# Engineering an antibody Fv against a DUF982 protein

The target was a DUF982 domain-containing protein from Hyphomicrobiales: MTGSSRFEKPVVVQVSRHSSERVVFDVNDASNILLRHLHRQTAKRKAAMDACLQVLRGEAHPPVARRAFVAAALEAKILRSD

The starting binder was this antibody Fv: VH: QVQLQESGPGLVKPSETLSLTCTVSGFSEDISSWHWVRQAPGKGLEWLGVIFGGGETIYNTPFTSRLTISVDTSKNQFSLKLSSVTAADTAVYYCAREDWEVLEHWGQGTLVTVSS VL: EIVLTQSPDFQSVTPKEKVTITCRASQSVNNYLHWYQQKPDQSPKLLIKHASQSVSGIPSRFSGSGSGTDFTLTINSLEAEDAATYYCQQSGSLYWTFGQGTKLEIK

Predicted structure:
């Protein structure tokens, strides 16, 4: 299916208090946030990266990556809406 | 003040591997993303790729089979290897440090010529 | 791939005049559009980040505007030292791209 990486519901993050909120619609958006803006090498970040990769390889479904990404975003204190 | 300096051979033969090192100074070891950008003579800037603080890499699509970016944290260095070069790879190569999705710190650039 | 198209490619300008350079993205990059200046035989230098945010050490005559697909770099009261090539760059994608460049020369 086209859009197999899309989240059923977007996630909203704000990577710094000086930036606009960023709407995360899919696994590619989530990967961009993880790679560029979550610098600490935590277990939740690693789990989110692994889940995103699995979805991109067709080995998992987007809800798995979404849940892991939300956990990483919450830990990093950038989560605004899930 | 962060300073970046590219080093490596200025001449590389066709079909061989172009290998460059970027040495970072004036900065304590910290989590950053490191980029390579090149510019063919008389042409615009071309983004090659990035290595992130976690070790992940993203390479611009035309280079995915030929490009390797790596980091040696013990030496405050990161490197570029570009295999199977042709004359089209002749360019000035820049290393740069990302800060908040922008390239605020650039090396001085080094010209690499691919020629017999 | 997100293609950035700058306009004009080249402009010959008179000092003290206002200069406007545009950058159009092939798809929305929100505000993840940045501007660089490059003088001959020098490295690029960051001028404007995130469409319109100022950068420390950059003269206030440089400003940026726009969002989505249409962006503008403005130089109010051009100085002779502003003769250079200007590039936009997007970071809205995992794969970064630069515009083709706009060369400004002084009359």
């Amino acid at each position: 299916m086209t859009g197999s990486s899309r989240f059923e519901k977007p996630v909203v993050v704000q990577v710094s208090r000086h930036s606009s909120e960023r709407v995360v619609f899919d696994v590619n958006d989530a990967s961009n946030i993880l790679l560029r803006h979550l610098h600490r090498q935590t277990a939740k970040r690693k789990a989110a990266m692994d889940a995103c990769l699995q979805v991109l390889r067709g080995e998992a479904h987007p809800p798995v990556a979404r849940r892991a990404f939300v956990a990483a975003a919450l830990e990093a204190k950038i989560l605004r809406s899930d | 003040q962060v300073q970046l300096q590219e080093s490596g051979p200025g001449l590389v033969k066709p079909s061989e591997t172009l290998s460059l090192t970027c040495t970072v100074s004036g900065f304590s070891e910290d989590i950053s993303s490191w980029h390579w950008v090149r510019q063919a003579p008389g042409k615009g800037l071309e983004w090659l790729g990035v290595i992130f603080g976690g070790g992940e890499t993203i390479y611009n699509t035309p280079f995915t089979s030929r490009l390797t970016i790596s980091v040696d944290t013990s030496k405050n260095q990161f490197s570029l290897k570009l295999s199977s070069v042709t004359a089209a790879d002749t360019a000035v190569y820049y290393c740069a440090r990302e800060d908040w999705e922008v390239l605020e710190h650039w090396g001085q650039g080094t010209l690499v010529t691919v020629s017999s | 791939e997100i293609v950035l198209t700058q306009s004009p490619d080249f402009q010959s300008v008179t000092p003290k005049e206002k200069v406007t350079i545009t950058c159009r993205a092939s798809q929305s990059v929100n505000n993840y559009l940045h501007w660089y200046q490059q003088k001959p035989d020098q490295s690029p230098k960051l001028l404007i980040k995130h469409a319109s945010q100022s950068v420390s050490g950059i003269p206030s005559r440089f400003s940026g505007s726009g969002s989505g697909t249409d962006f503008t770099l403005t130089i109010n009261s051009l100085e002779a030292e502003d003769a250079a090539t200007y590039y936009c760059q997007q970071s809205g994608s995992l794969y970064w791209t630069f515009g083709q460049g706009t060369k400004l020369e002084i009359k």

The prefixes H: and L: mark the antibody's heavy and light chains, each numbered sequentially, and unprefixed residues belong to the target. All structures and outcomes described here were computed rather than measured, and real binding may differ.

The site centered on a helical stretch containing Leu35, Arg36 and His37. H:Phe52 lay against Leu35 and Arg36, and L:Trp96 also leaned on Arg36. Salt bridges joined H:Glu56 to Arg45, H:Glu98 to Arg36, and H:Glu101 to Arg22 on a nearby strand. Each mutant was made from, and compared with, the best design so far, called the working design.

## 1. H:Glu98 to Leu and H:Glu101 to His

These mutations were predicted to be very harmful. Both glutamates sat in CDR-H3, where they paired with Arg36 and Arg22, respectively. Neither replacement carries a negative charge, which may explain why the mutant could not be placed reliably on the target.

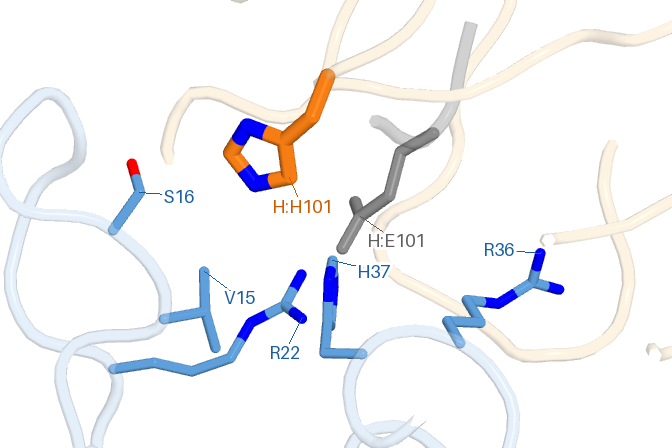
H:Glu101 to His, overlaid on the earlier pose near Arg22, Arg36 and His37, with the old side chain gray, the new one orange and target residues blue. Each close-up shows one of several predicted models, with close polar atoms joined by dashes; some don't hold up in repeat predictions, and the text doesn't count them.

## 2. L:Ser93 to Trp and L:Leu94 to Asn

This CDR-L3 pair was predicted to diminish binding. The serine had grazed Asn32 and Arg36, but tryptophan, despite its size, found no stable partner. The leucine had rested against Ser31 and Asn32, whereas asparagine only brushed Asn28. Packing on Arg22 and Arg36 also decreased elsewhere, and the losses apparently outweighed a new hydrogen bond from the H:Gly54 backbone to Gln41.

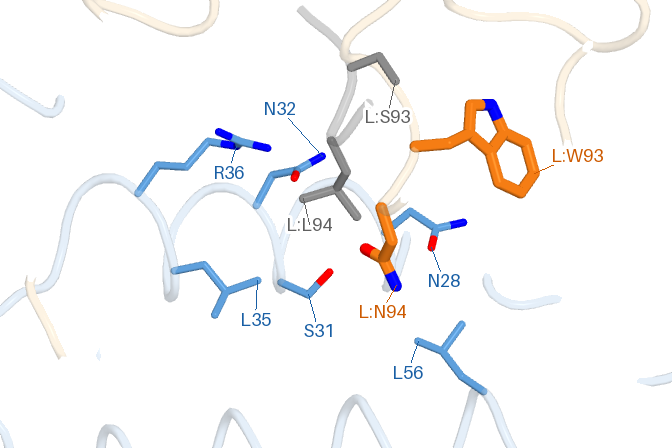
L:Ser93 to Trp and L:Leu94 to Asn, near Asn28, Ser31 and Asn32.

## 3. H:Glu101 to Leu and L:Trp96 to Asp

The mutations were predicted to be harmless, but no improvement, so they were not kept. Leucine retained contact with Arg36 while giving up the bonds to Arg22 and His37, and aspartate made no lasting contact. The antibody shifted, bringing H:Trp100 against Arg22 and the H:Gly54 backbone into a hydrogen bond with Gln41, which perhaps compensated.

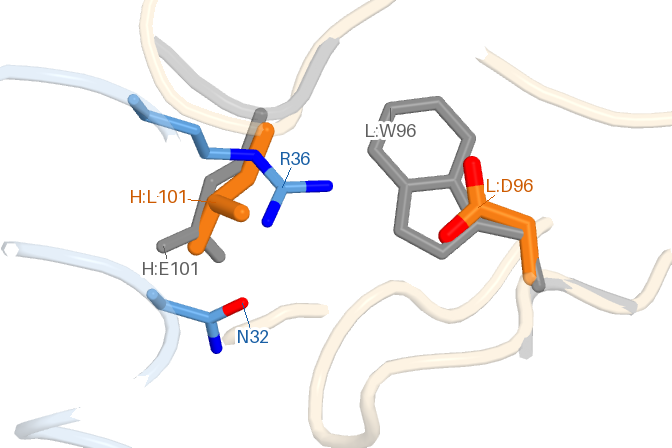
H:Glu101 to Leu and L:Trp96 to Asp in the new pose, near Asn32 and Arg36.

## 4. H:Glu56 to Gly and H:Trp100 to Tyr

Binding was predicted to diminish sharply. H:Glu56 in CDR-H2 had touched Leu35 and paired with Arg45, while H:Trp100 in CDR-H3 had covered Val15, Ser16 and His37. No dependable complex emerged, possibly because removing one side chain and shrinking the other weakened separate parts of the interface at once.

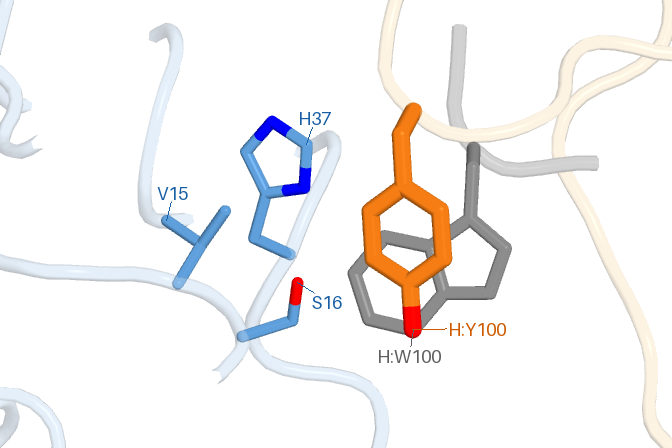
H:Trp100 to Tyr beside Val15, Ser16 and His37.

## 5. H:Phe52 to Leu and H:Glu56 to Tyr

This CDR-H2 combination was predicted to be strongly harmful. It removed both the flat ring against Leu35 and Arg36 and the charge facing Arg45. The mutant's position was too uncertain to show what either replacement did.

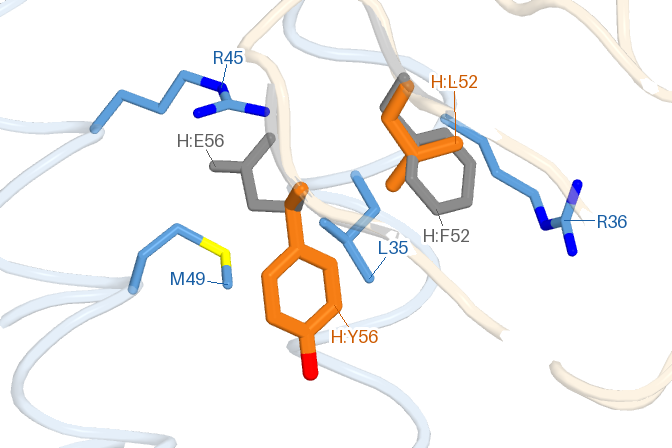
H:Phe52 to Leu and H:Glu56 to Tyr, overlaid on the earlier pose near Leu35, Arg36 and Arg45.

## 6. H:Phe52 to Tyr and L:Tyr32 to Gly

Together these were predicted to diminish binding. In a shifted pose, H:Tyr52 kept Leu35, but both it and L:Trp96 lost their packing against Arg36. In CDR-L1, glycine could not replace the tyrosine that had lain against Arg22 and hydrogen-bonded to it. Poorer coverage of either arginine could have been responsible.

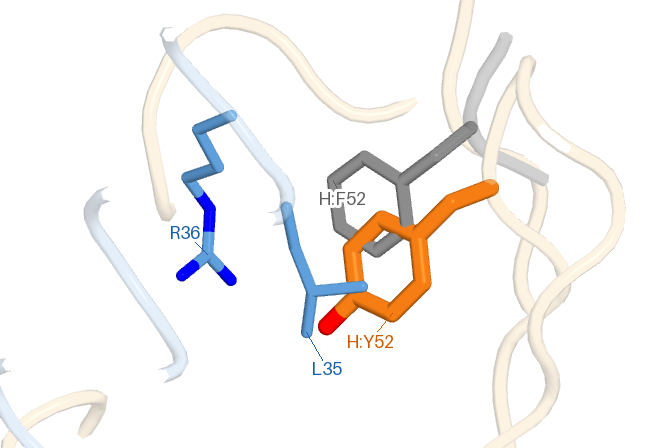
H:Phe52 to Tyr beside Leu35 and Arg36.

## 7. H:Phe52 to Met and L:Ser93 to Glu

The prediction was for greatly diminished binding. Flexible methionine replaced the rigid ring beside Leu35 and Arg36, and a charge replaced the small serine near Asn32 and Arg36. With no trustworthy structure, the two effects could not be separated, but an extra acid near an arginine evidently did not guarantee a gain.

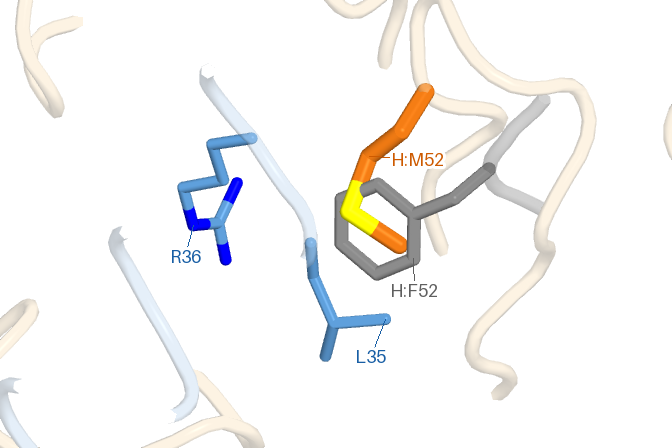
H:Phe52 to Met with Leu35 and Arg36.

## 8. H:Ile31 to Leu and H:Trp100 to Phe

These substitutions were predicted to be harmless, and the working design stayed as it was. Leucine in CDR-H1 met His39 much as isoleucine had. Phenylalanine lost Val15 and only skimmed Ser16 and His37, suggesting that the full reach of tryptophan was dispensable here.

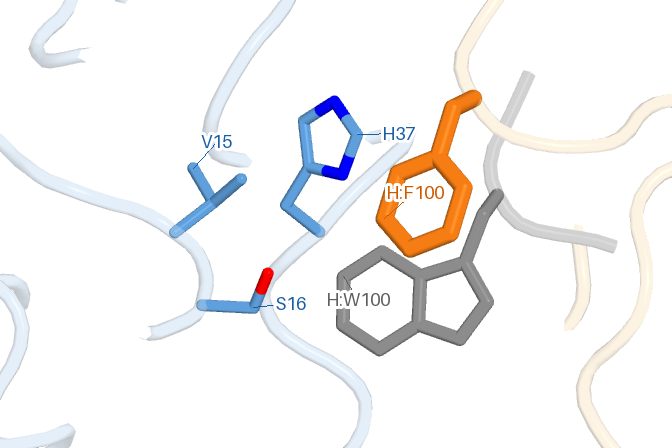
H:Trp100 to Phe near Val15, Ser16 and His37.

## 9. L:Tyr32 to Val and L:Ser93 to Tyr

A harmful effect was predicted. L:Tyr93 reached Thr2 and Asn28, hydrogen-bonding to the former, but valine lost the hold on Arg22. H:Glu101 also lost its hydrogen bond to His37 and its packing against Arg36. New peripheral contacts seemed a poor exchange for central ones.

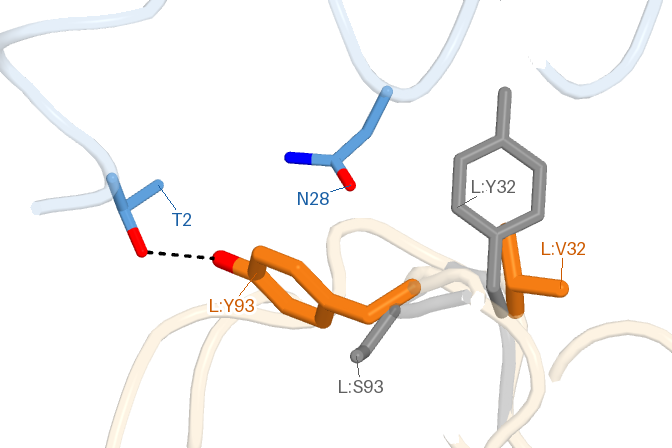
L:Tyr32 to Val and L:Ser93 to Tyr in the new pose, with Thr2 and Asn28.

## 10. H:Ile31 to Asn and H:Phe52 to Ile

This pair was predicted to diminish binding severely. The original residues had contacted His39, Leu35 and Arg36, and the mutant had no convincing placement. Branched isoleucine cannot offer a flat aromatic face. Mutants 5 and 7 likewise hinted that the ring mattered, although each carried a second mutation.

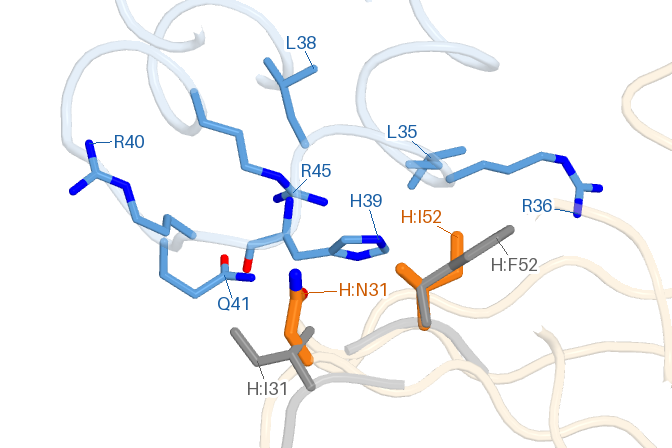
H:Ile31 to Asn and H:Phe52 to Ile, overlaid on the earlier pose near Leu35, Arg36 and His39.

## 11. H:Ile31 to Leu and H:Gly54 to Ser

Predicted binding was essentially unchanged, and neither mutation was kept. Leucine again lay against His39, while serine in CDR-H2 made only glancing contact with Gln41 and Arg45. Arg22 exchanged its hydrogen bond with L:Tyr32 for one with the L:Ser91 backbone, plausibly an even trade.

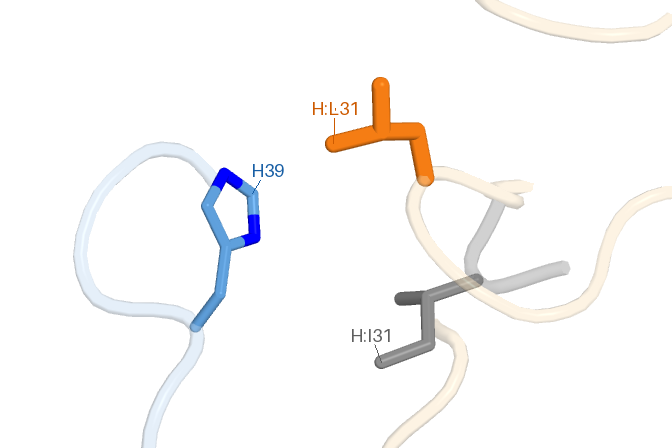
H:Ile31 to Leu in the new pose, beside His39.

## 12. L:Tyr32 to Asp and L:Leu94 to Thr

These light-chain mutations were predicted to be highly harmful. Aspartate might in principle pair with Arg22, but it lacks the length and ring of tyrosine. Threonine offers less nonpolar surface than the leucine beside Ser31 and Asn32. Lost packing was a plausible cause, though no reliable complex was available to confirm it.

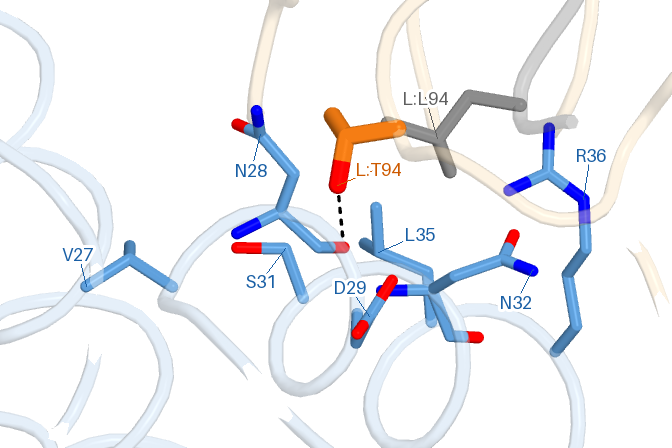
L:Leu94 to Thr near Ser31, Asn32 and Leu35.

## 13. H:Glu56 to Phe and L:Trp96 to Glu

The exchange was predicted to diminish binding. Phenylalanine reached a hydrophobic patch of Leu35, Met49 and Leu53, and glutamate formed a salt bridge with Arg36. Both looked chemically sensible, but they apparently failed to repay the loss of the Arg45 salt bridge, the ring against Arg36, and the contacts of H:Trp100 with Val15 and Ser16.

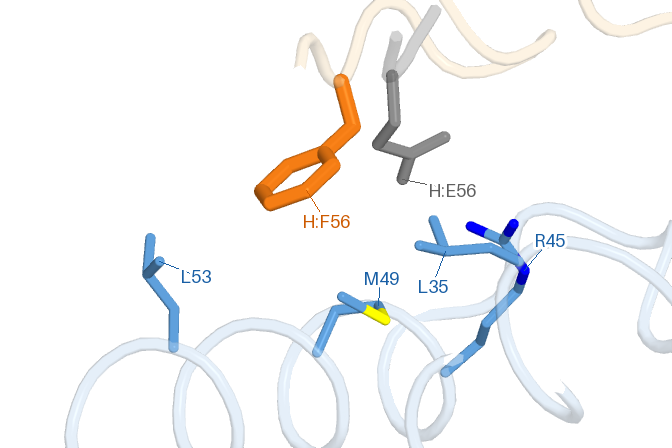
H:Glu56 to Phe among Leu35, Arg45, Met49 and Leu53.

## 14. H:Ile31 to Asp and H:Ser33 to Asn

This CDR-H1 pair was predicted to boost binding, and the mutant became the working design. Serine had made no consistent contact, but the longer asparagine hydrogen-bonded to His39 and the backbone of Arg36. H:Asp31 stayed against His39 and bonded to it through its own backbone. Nearby, Gln41 gained hydrogen bonds with H:Glu56 and the H:Gly54 backbone. The benefit probably came from this polar network, though neither mutation was tested alone.

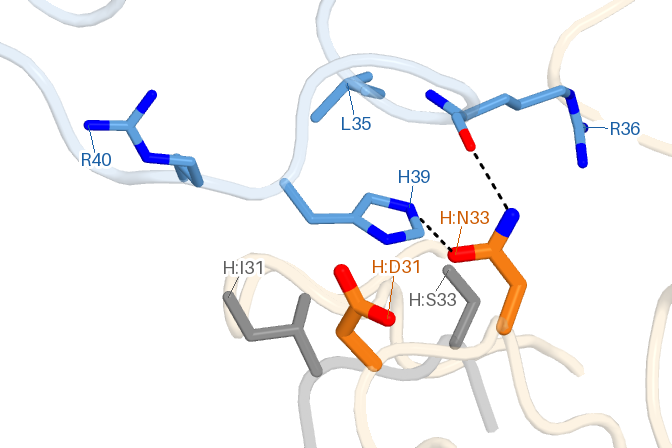
H:Ile31 to Asp and H:Ser33 to Asn, near Arg36 and His39.

## 15. H:Glu101 to Tyr and L:Leu94 to Asp

Against the new working design, these were predicted to be very harmful. The glutamate had engaged Arg22, Arg36 and His37, and the leucine had nestled against Asn32 and Leu35. The mutant's placement was uncertain. Losing a salt bridge while putting a charge beside nonpolar Leu35 may have been too costly.

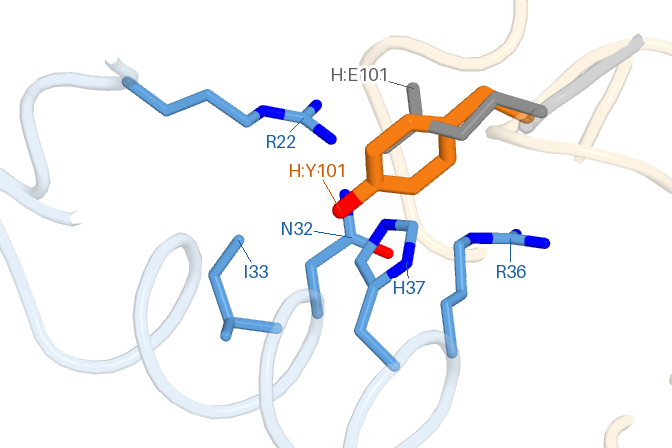
H:Glu101 to Tyr, overlaid on the earlier pose near Arg22, Arg36 and His37.

## 16. H:Phe52 to Leu and H:Glu101 to Asp

Diminished binding was predicted. Leucine made only faint contact with Leu35, Arg36 and His39, and aspartate paired with Arg36 instead of Arg22. The antibody moved, gaining CDR-H3 contacts with His18, Ser19 and Ser20 but losing the hydrogen bonds from H:Asn33 to His39 and from H:Gly54 to Gln41. The phenylalanine may have helped keep those partners aligned.

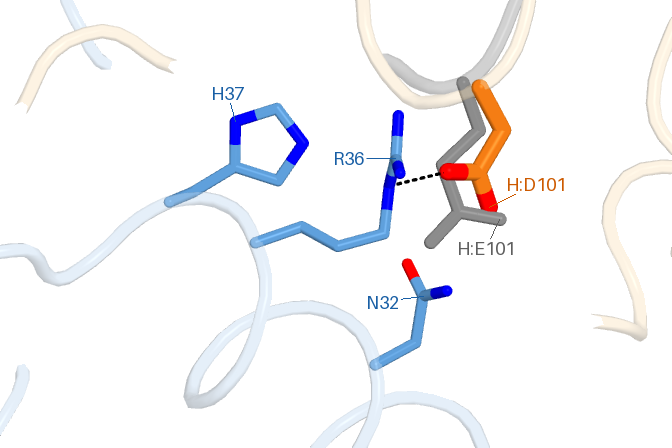
H:Glu101 to Asp in the new pose, near Asn32, Arg36 and His37.

## 17. H:Asp31 to Leu and H:Asn33 to Ser

These changes were predicted to diminish binding greatly. Leucine scarcely reached His39, serine had no stable partner, and the hydrogen bonds to Gln41 disappeared. Because leucine had been tolerated in mutants 8 and 11, the likelier cause was the dismantled polar network rather than leucine itself.

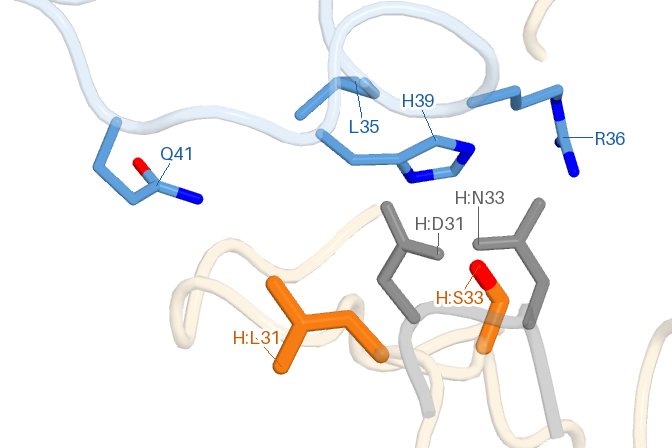
H:Asp31 to Leu and H:Asn33 to Ser, with Arg36, His39 and Gln41.

## 18. H:Glu101 to Asp and L:Asn30 to Arg

The combination was predicted to be helpful, and both mutations entered the working design. L:Asn30 in CDR-L1 had not engaged the target, whereas the long arginine paired with Asp29, lay against Phe25 and hydrogen-bonded to the Val23 backbone. H:Asp101 kept the Arg22 salt bridge but gave up Arg36 and His37. The contacts pointed to arginine as the source of the gain, although no mutant isolated it.

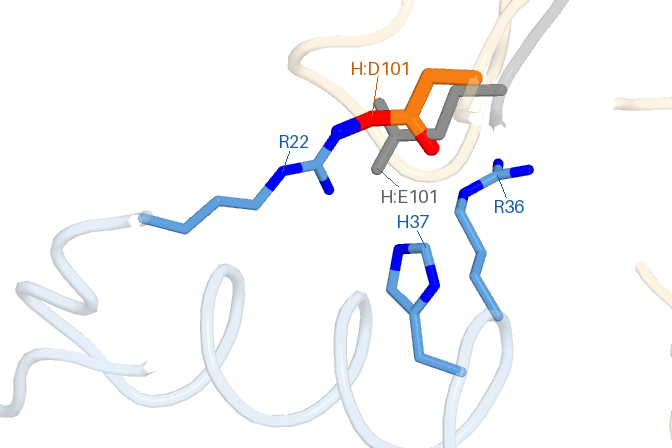
H:Glu101 to Asp with Arg22, Arg36 and His37.

## The resulting design and what the target favored

Mutant 18 was the best design overall: VH: QVQLQESGPGLVKPSETLSLTCTVSGFSEDDSNWHWVRQAPGKGLEWLGVIFGGGETIYNTPFTSRLTISVDTSKNQFSLKLSSVTAADTAVYYCAREDWDVLEHWGQGTLVTVSS VL: EIVLTQSPDFQSVTPKEKVTITCRASQSVRNYLHWYQQKPDQSPKLLIKHASQSVSGIPSRFSGSGSGTDFTLTINSLEAEDAATYYCQQSGSLYWTFGQGTKLEIK

It carried H:Ile31 to Asp, H:Ser33 to Asn, H:Glu101 to Asp and L:Asn30 to Arg. Together these were predicted to boost binding greatly over the start, and the interface was modelled with confidence.

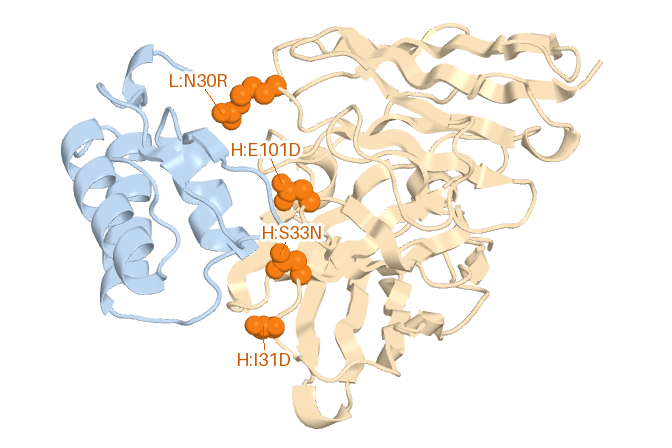
The final complex, with the target pale blue, the binder pale orange and the changed side chains as orange spheres.

The predictions favored meeting the target's arginines with both acids and aromatic rings. Acids at H:56, H:98 and H:101 faced Arg45, Arg36 and Arg22, respectively, while H:Phe52 and L:Trp96 lay against Arg36 and L:Tyr32 against Arg22. L:Leu94 supplied nonpolar contact along the helix. Gains came from extending this core with polar residues at H:31 and H:33 toward His39 and, probably, a long positive side chain at L:30 toward Asp29.

Phenylalanine was tolerated at H:100, and one shifted pose accommodated the loss of both H:Glu101 and L:Trp96. By contrast, every mutant that replaced H:Phe52, H:Glu56, L:Tyr32 or L:Leu94 fared worse, as did the only one lacking H:Glu98, though always alongside a second mutation. The predictions therefore favored preserving those side chains, avoiding trades of established contacts for new ones, and recruiting nearby positions that had not yet reached the target.